# A nanobody against a twin-arginine translocation pathway signal protein

A phenylalanine on a short, largely hydrophobic helix marks this site on the target, a twin-arginine translocation pathway signal protein from Stappiaceae. The binder is a 118-residue nanobody.

Target sequence: MPDPITGYAIGGHDPVSYFVDGYPRKGSREYTYKWGDTEWVFVNKGNMEAFKLHPNAYAPMFAACGGYGLSEGFATAGNPFIYAIVEGRLMFFYSVVNRFLFIVNGTQRLTEARSHAETVGCLPE

Starting nanobody: EVQLVESGGGLVQPGGSLRLSCAASDYSFSLDHIGWYRQAPGKGREFVAAISLGNKPHYADSVKGRFTISRDNSKNTVYLQMNSLRAEDTAVYYCAATGRTYDDSGYWGQGTQVTVSS

Backbone model:
């Protein structure tokens, strides 16, 4: 879901940076790409080109809904600073305790989140 | 591989206290949260409390004010102090932990029985 303050996806953080740098980095208006009805920003041209080639590999699961709330059947806003890589994909959480609750039962929680994603409006994984 | 071992369970009268311990075989920087779940007969496991690497505690509403989670880094141990125990606290208590790596899953101990009975 786009950040209502900036208008960019995931609060203007570079989705590739989670994978190549291991933490969220703020993207630049110099490197933008429109995908999934929102604007994505990147730290550099390389990250932008990587995203263009494989957007679903880097974009967060569930349209950036929080994974724990979704596994419980409701939508929450994923926080770009509260994340994990789940089965090779970026996932956000509403809170640090939600991340713990998800990850400690990760296989079951992922199955439950997938079953709710379309009905709740967090797009299917 | 991380192994979690619980201890300190037992039989206690209502209003009494117990202190559970969870010793981890590897308290490396890769562990993020360590906490407790419990499972009463015929029910699913429910969250009790967790403590982050930064010592921030979180509690289920049902135990706030009665239970305190803490950690002792010198002993690689997390404690759950349980006061004012009630019959509904009767359960097997499980230690659980998560890491911070991209492909981590949760770790679980074998459980320790807590019985609150007259």
């Amino acid at each position: 879901m786009p950040d209502p303050i900036t208008g960019y996806a995931i609060g203007g953080h570079d989705p590739v940076s989670y994978f190549v740098d291991g933490y969220p980095r703020k993207g630049s208006r110099e490197y933008t790409y429109k995908w999934g009805d929102t604007e994505w920003v990147f730290v550099n041209k390389g990250n932008m080109e990587a995203f263009k080639l494989h957007p679903n590999a880097y974009a967060p699961m569930f349209a950036a809904c929080g994974g724990y709330g979704l596994s419980e059947g409701f939508a929450t806003a994923g926080n770009p600073f509260i994340y994990a890589i789940v089965e090779g994909r970026l996932m956000f959480f509403y809170s640090v305790v939600n991340r713990f609750l998800f990850i400690v039962n990760g296989t079951q929680r992922l199955t439950e989140a997938r079953s709710h994603a379309e009905t709740v409006g967090c797009l299917p994984e | 591989e991380v192994q979690l071992v619980e201890s300190g369970g037992g039989l206690v009268q209502p209003g009494g206290s117990l202190r559970l311990s969870c010793a981890a075989s590897d308290y490396s920087f890769s562990l993020d949260h360590i906490g407790w779940y419990r499972q009463a007969p015929g029910k699913g496991r429910e969250f009790v409390a967790a403590i982050s690497l930064g010592n921030k505690p979180h509690y289920a509403d049902s135990v706030k004010g009665r239970f305190t989670i803490s950690r002792d880094n010198s002993k690689n141990t997390v404690y759950l102090q349980m006061n004012s125990l009630r019959a509904e606290d009767t359960a097997v208590y499980y230690c659980a932990a998560t890491g911070r790596t991209y492909d981590d899953s949760g770790y679980w101990g074998q459980g320790t029985q807590v019985t609150v009975s007259s």

Numbering is sequential along each chain, with no antibody scheme. All structures and binding outcomes here are computational estimates, and none has been measured.

The phenylalanine is target Phe100, whose helical neighbours include Val96, Val97, Arg99, Leu101, Ile103 and Val104. Target residues 83 to 86 form a nearby strand. Each mutant changes the running best, initially the starting nanobody, and is compared with it. Below, residues belong to the binder unless marked as the target's.

## CDR1 and the helix face

Problem: His33 rests against target Val96 and Phe100. What does H33V do?

Solution: Predicted binding is stronger, and this becomes the running best. Valine keeps both contacts and probably suits these nonpolar partners better than a polar ring does. Ala96 now meets target Phe100, while Gly106 loses a backbone hydrogen bond to target Ile103.

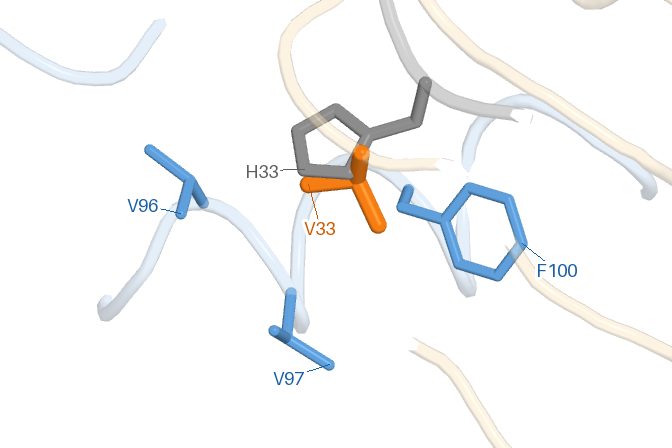
H33V near target Val96, Val97 and Phe100, with the old side chain gray, the new one orange and target residues blue. These views use one predicted model apiece and draw its polar contacts as dashes; the discussion ignores those that don't recur across predictions.

## CDR3 between helix and strand

Problem: Ile34 has no lasting contact, Asp104 touches target Val86, and Gly106 grazes target Ile103 and Val104. How does I34M+D104S+G106A fare?

Solution: Computed binding goes up, and all three changes are kept. Ser104 lies against target Ala84 and Ile85, hydrogen-bonding to the latter's backbone. Ala106 settles against target Ile103 and Val104, while Met34 only brushes target Phe100. Arg100 and Asp103 gain backbone hydrogen bonds to target Arg99, though Tyr102 loses its hold on the strand. Removing a charge and adding a methyl group beside nonpolar residues may both help.

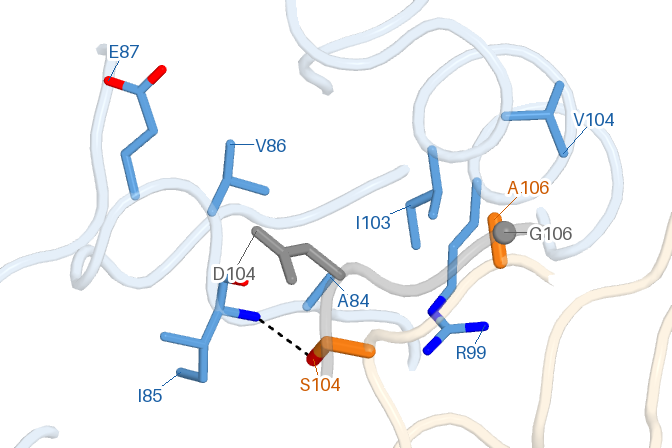
D104S+G106A with target Ala84, Ile85, Val86, Ile103 and Val104.

Problem: Asp32 grazes target Val96, Thr98 touches target Phe100 and Ile103, and Ala106 touches target Ile103 and Val104. Thr101 meets target Tyr83 and makes a backbone hydrogen bond to target Arg99. What follows from D32S+T98I+T101R+A106P?

Solution: The mutant is predicted to bind worse. Ile98 and Pro106 keep the old partners, but Arg101 finds none, and Gly99 and Asp103 also lose their bonds to target Arg99. A loosened loop is a plausible cause.

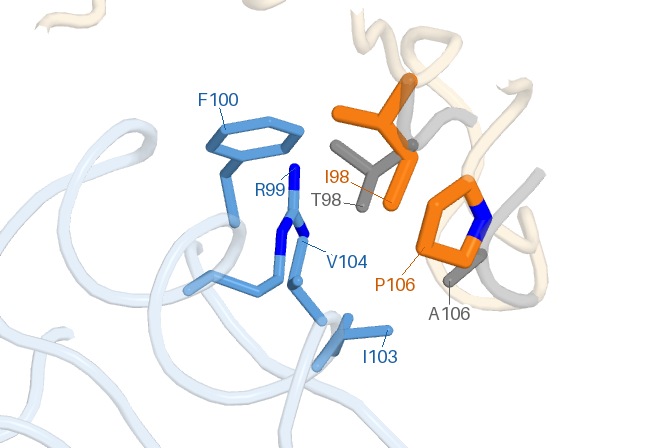
T98I+A106P with target Arg99, Phe100, Ile103 and Val104.

Problem: Tyr102 lightly touches target Gly22 and Tyr83. What happens with Y102G?

Solution: Predicted affinity is about the same, and the running best stays. Glycine skims target Tyr83 and Arg99, so the ring apparently contributes little.

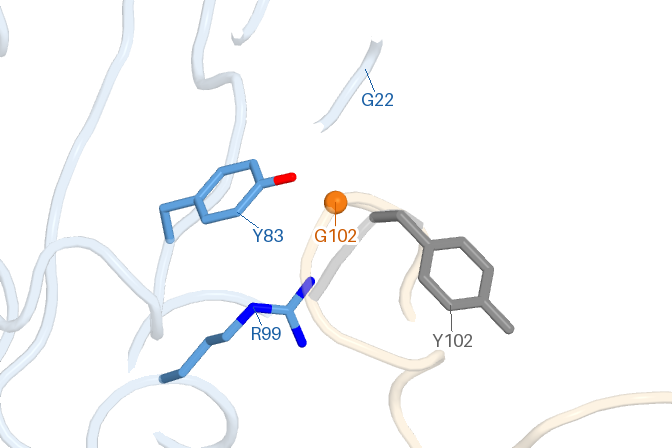
Y102G with target Gly22, Tyr83 and Arg99.

Problem: Arg100 and Asp103 make backbone hydrogen bonds to target Arg99, and Ser105 grazes target Ile103. How does R100G+D103S+S105K compare?

Solution: This is a predicted loss. Gly100 keeps its bond, Ser103 does not, and Lys105 remains peripheral. Asp32 gains a salt bridge to target Arg99, so the contacts give no clear explanation.

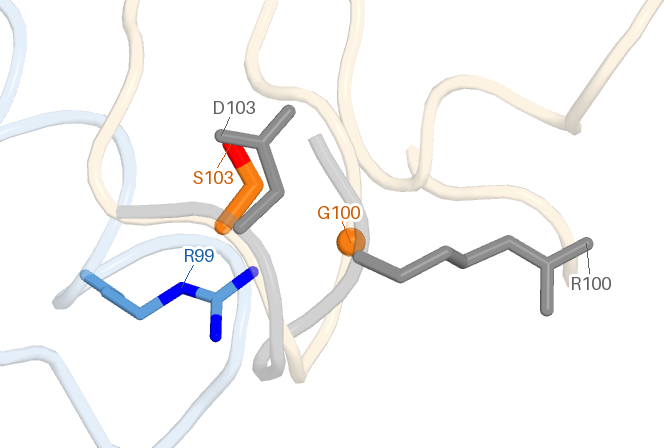
R100G+D103S with target Arg99.

Problem: Asp32, Ala97 and Ser105 brush target Val96, Phe100 and Ile103 respectively, while Ala106 rests on target Ile103 and Val104. What about D32G+A97E+S105T+A106P?

Solution: Computed binding goes down sharply. Pro106 retains only target Val104, and Gly99, Arg100 and Asp103 lose their bonds to target Arg99. Either the charge near the target's aromatic ring or the proline may disturb the loop.

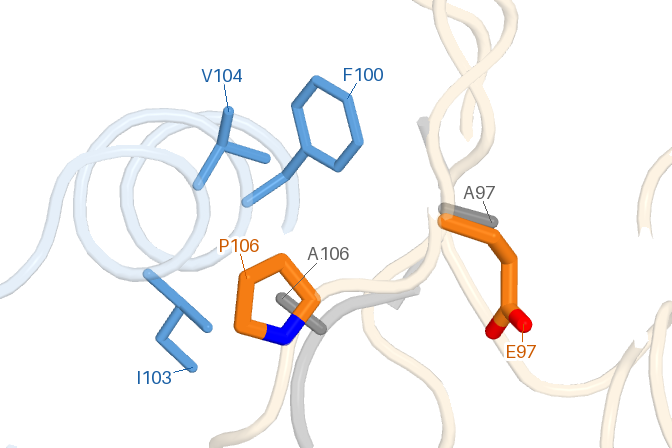
A97E+A106P with target Phe100, Ile103 and Val104.

Problem: Asp32 and Tyr102 make only glancing contacts, Ser104 bonds to the backbone of target Ile85, and Ala106 sits on the helix. What does D32T+Y102R+S104T+A106M do?

Solution: Predicted binding is much weaker. Thr32 reaches target Val96, Arg102 target Tyr23, and Met106 target Phe100. However, Thr104 loses the strand bond, and Gly99 and Arg100 release target Arg99. Added packing seems a poor trade for those hydrogen bonds.

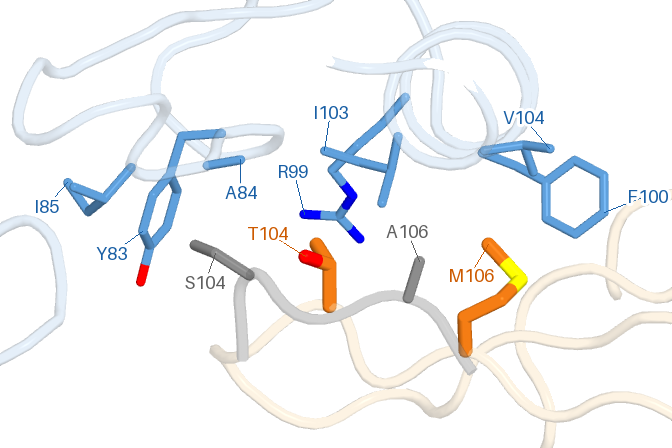
S104T+A106M with target Ala84, Ile85, Arg99, Phe100, Ile103 and Val104.

## Around target Phe100 and Arg99

Problem: Asp32 grazes target Val96, Gly35 grazes target Phe100, and Thr101 touches target Tyr83 and Arg99. How does D32Y+G35V+T101Y fare?

Solution: Predicted affinity is far lower. The binder shifts, with Tyr101 reaching target Phe81. Val35 presses on target Phe100, which loses Val33 and Ala50, and His58 leaves target Val97. Valine may take up room the phenylalanine needs.

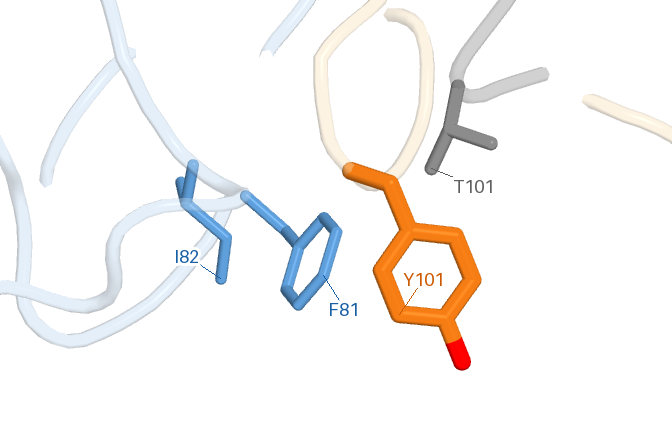
T101Y with target Phe81 and Ile82, the old binder laid onto the new pose.

Problem: Met34 and Ser105 hardly touch the helix, while Arg100 and Ser104 hydrogen-bond to target Arg99 and Ile85 respectively. What comes of M34S+R100K+S104T+S105E?

Solution: Predicted binding is weaker. Lys100 has no lasting contact, and Thr104 keeps only target Ala84. Threonine again lacks serine's strand bond, perhaps because its branch fits poorly.

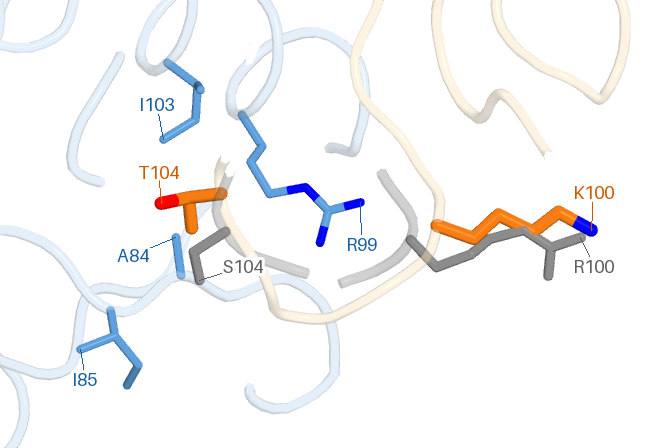
R100K+S104T with target Ala84, Ile85, Arg99 and Ile103.

Problem: Ser52 skims target Val96, Thr98 touches target Phe100 and Ile103, Tyr102 brushes target Gly22 and Tyr83, and Asp103 bonds to target Arg99. What does S52T+T98P+Y102G+D103S do?

Solution: It brings a predicted gain and becomes the running best. Pro98 adds target Arg99 to its partners, Gly102 pairs backbone to backbone with target Tyr83 and Ile85, and Ser103 keeps its bond. Thr52 stays marginal, while Asp32 forms a salt bridge with target Arg99. Y102G alone made little difference, so proline may shape the loop in a way that lets glycine reach the strand, though no mutant isolates this.

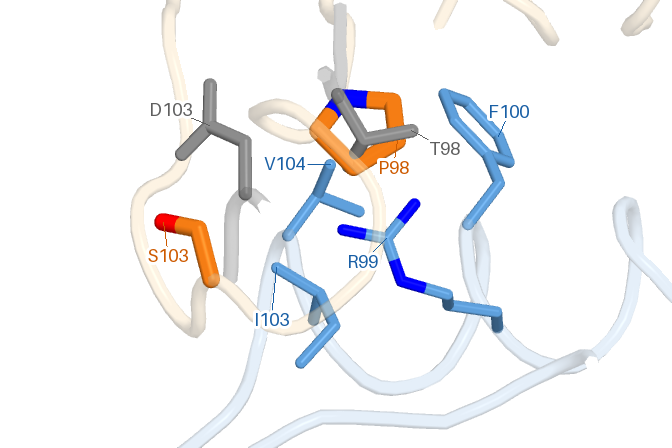
T98P+D103S with target Arg99, Phe100, Ile103 and Val104.

Problem: Ala50 touches target Phe100, Thr101 target Tyr83, and Ala106 target Ile103 and Val104, with Ser105 at the margin. How does A50Y+T101D+S105W+A106W compare?

Solution: It is predicted to bind far worse, and no reliable arrangement of the complex emerges. Large rings replacing closely fitted alanines probably crowd the helix.

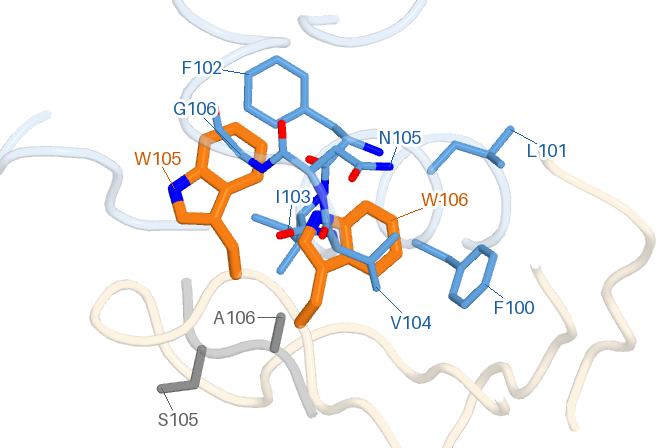
S105W+A106W laid onto the earlier design's pose, with target Phe100, Ile103 and Val104.

## The rim near target Ile103

Problem: Ser105 only grazes target Ile103. What is the effect of S105L alone?

Solution: Computed binding is essentially unchanged, so serine stays. Leucine makes the same faint contact, suggesting that this side chain faces mostly away.

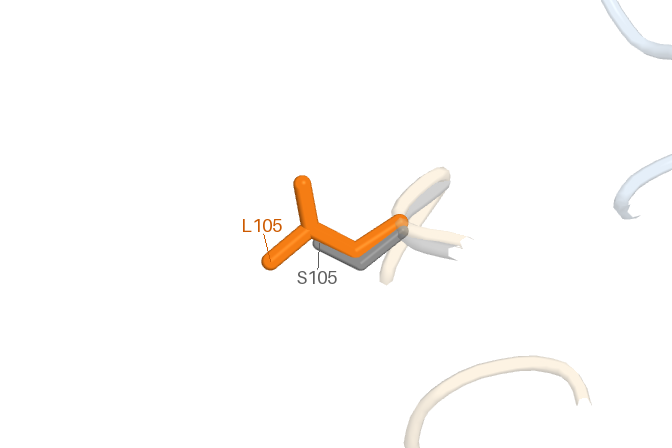
S105L, with no target residue close enough to draw.

Problem: Asp32 pairs with target Arg99, Gly35 brushes target Phe100, Ala96 touches target Phe100 and Val104, and Ser105 is peripheral. What about D32L+G35I+A96V+S105L?

Solution: The predicted loss is large, and the binder cannot be placed with confidence. Since S105L alone was neutral, suspicion falls on the missing charge at 32 and the bulk at 35 and 96.

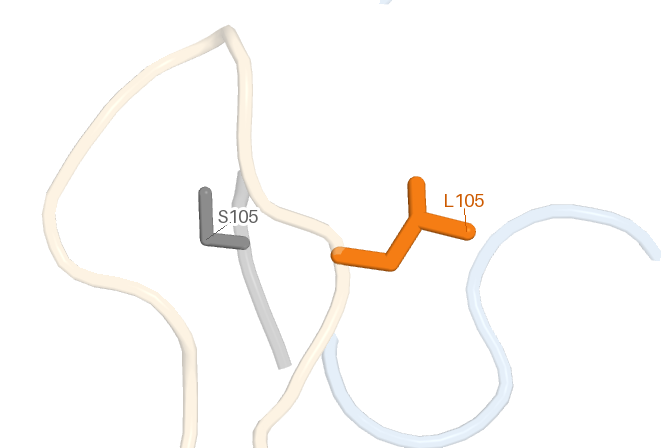
S105L laid onto the earlier design's pose, with no target residue close enough to draw.

## Backbone contacts along CDR3

Problem: Asp32 forms its salt bridge, Gly35 borders target Phe100, and Gly102 pairs with target Tyr83 and Ile85. How does D32L+G35S+G102S fare?

Solution: Predicted affinity falls steeply, with no dependable model of the complex. Leucine cannot form the salt bridge, and either glycine may occupy a spot too tight even for serine.

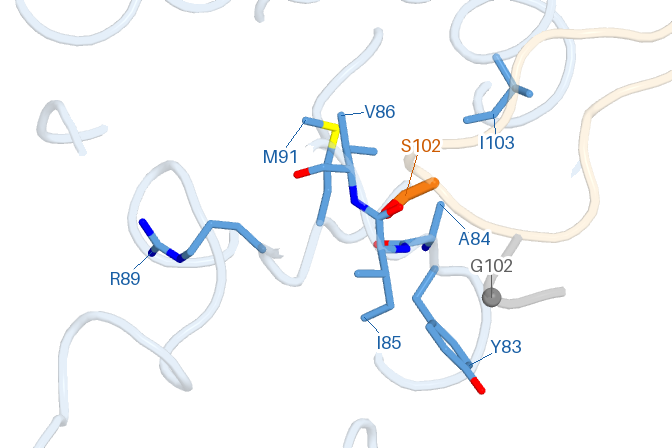
G102S laid onto the earlier design's pose, with target Tyr83, Ala84 and Ile85.

Problem: Gly99 bonds through its backbone to target Arg99, Ser104 bonds to target Ile85 and touches target Val86, and Ser105 skims target Ile103. What does G99I+S104A+S105F do?

Solution: Computed binding goes down a long way. Ile99 and Arg100 lose their bonds to target Arg99. Ala104, lacking a hydroxyl, keeps only target Val86, and Phe105 remains marginal. The loop probably loses anchors on both helix and strand.

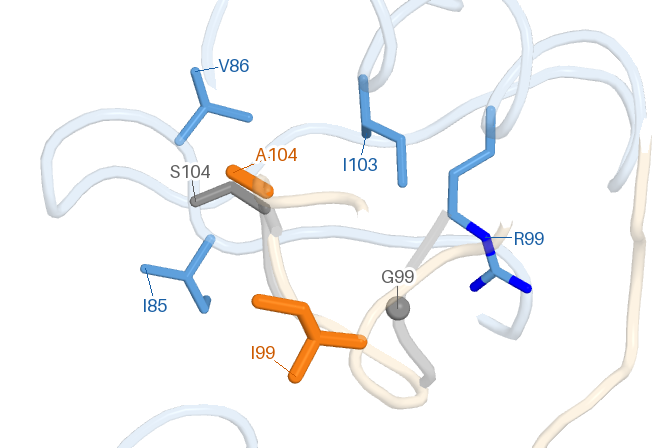
G99I+S104A with target Ile85, Val86, Arg99 and Ile103.

Problem: Thr52 brushes target Val96 and Val97, Gly99 and Ser103 bond to target Arg99, and Gly102 bonds to the strand. What follows from T52I+G99E+G102E+S103A?

Solution: The mutant is predicted to bind much worse, and its position on the target is uncertain. Glutamates may deny the loop the close approach or backbone angles that its glycines allow.

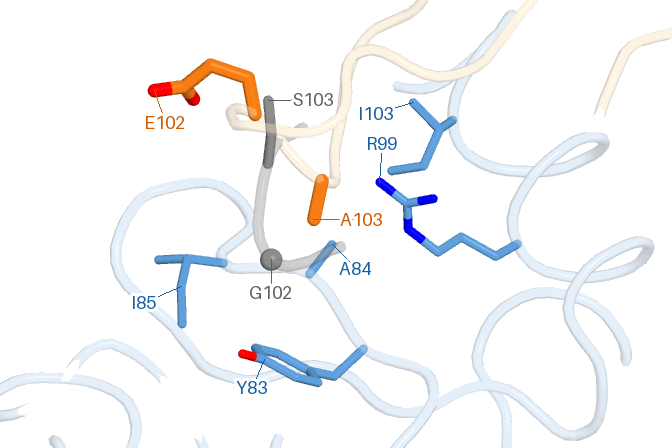
G102E+S103A laid onto the earlier design's pose, with target Tyr83, Ile85 and Arg99.

## What the target wants

The overall best carries H33V+I34M+S52T+T98P+Y102G+D103S+D104S+G106A. Its interface is confidently modelled, and its predicted binding is far stronger than the starting nanobody's.

Final nanobody: EVQLVESGGGLVQPGGSLRLSCAASDYSFSLDVMGWYRQAPGKGREFVAAITLGNKPHYADSVKGRFTISRDNSKNTVYLQMNSLRAEDTAVYYCAAPGRTGSSSAYWGQGTQVTVSS

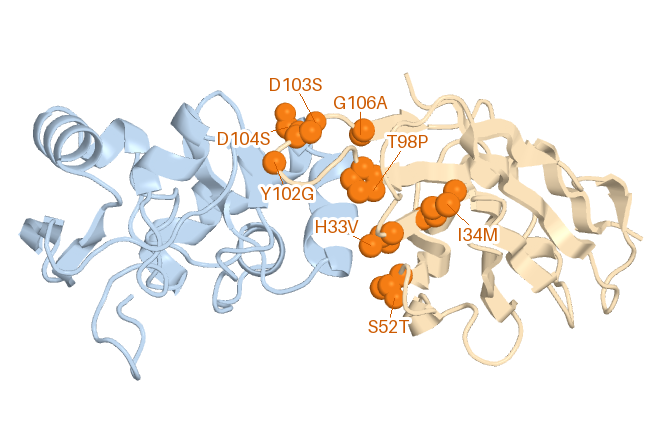
The final complex, with the target pale blue, the binder pale orange and side chains that differ from the start as orange spheres.

The predictions favor a snug nonpolar cradle for target Phe100, made of compact Val33, Ala50, Ala96 and Pro98 together with framework Tyr37 and Phe47, with Gly35 leaving room. Ala106 covers target Ile103 and Val104, and Trp108 meets the latter.

They also favor polar anchors. Target Arg99 pairs with acidic Asp32 and with the backbone at binder positions 99, 100 and 103. The target strand takes hydrogen bonds from Gly102 and Ser104, while Thr101 rests on target Tyr83. Leucine at 105 makes no evident difference.

The models argue against bulk around the helix, side chains at 35 and 99, giving up Gly102 once it pairs with the strand, and replacing Asp32 or Ser104. Each warning rests on changes tried in combination.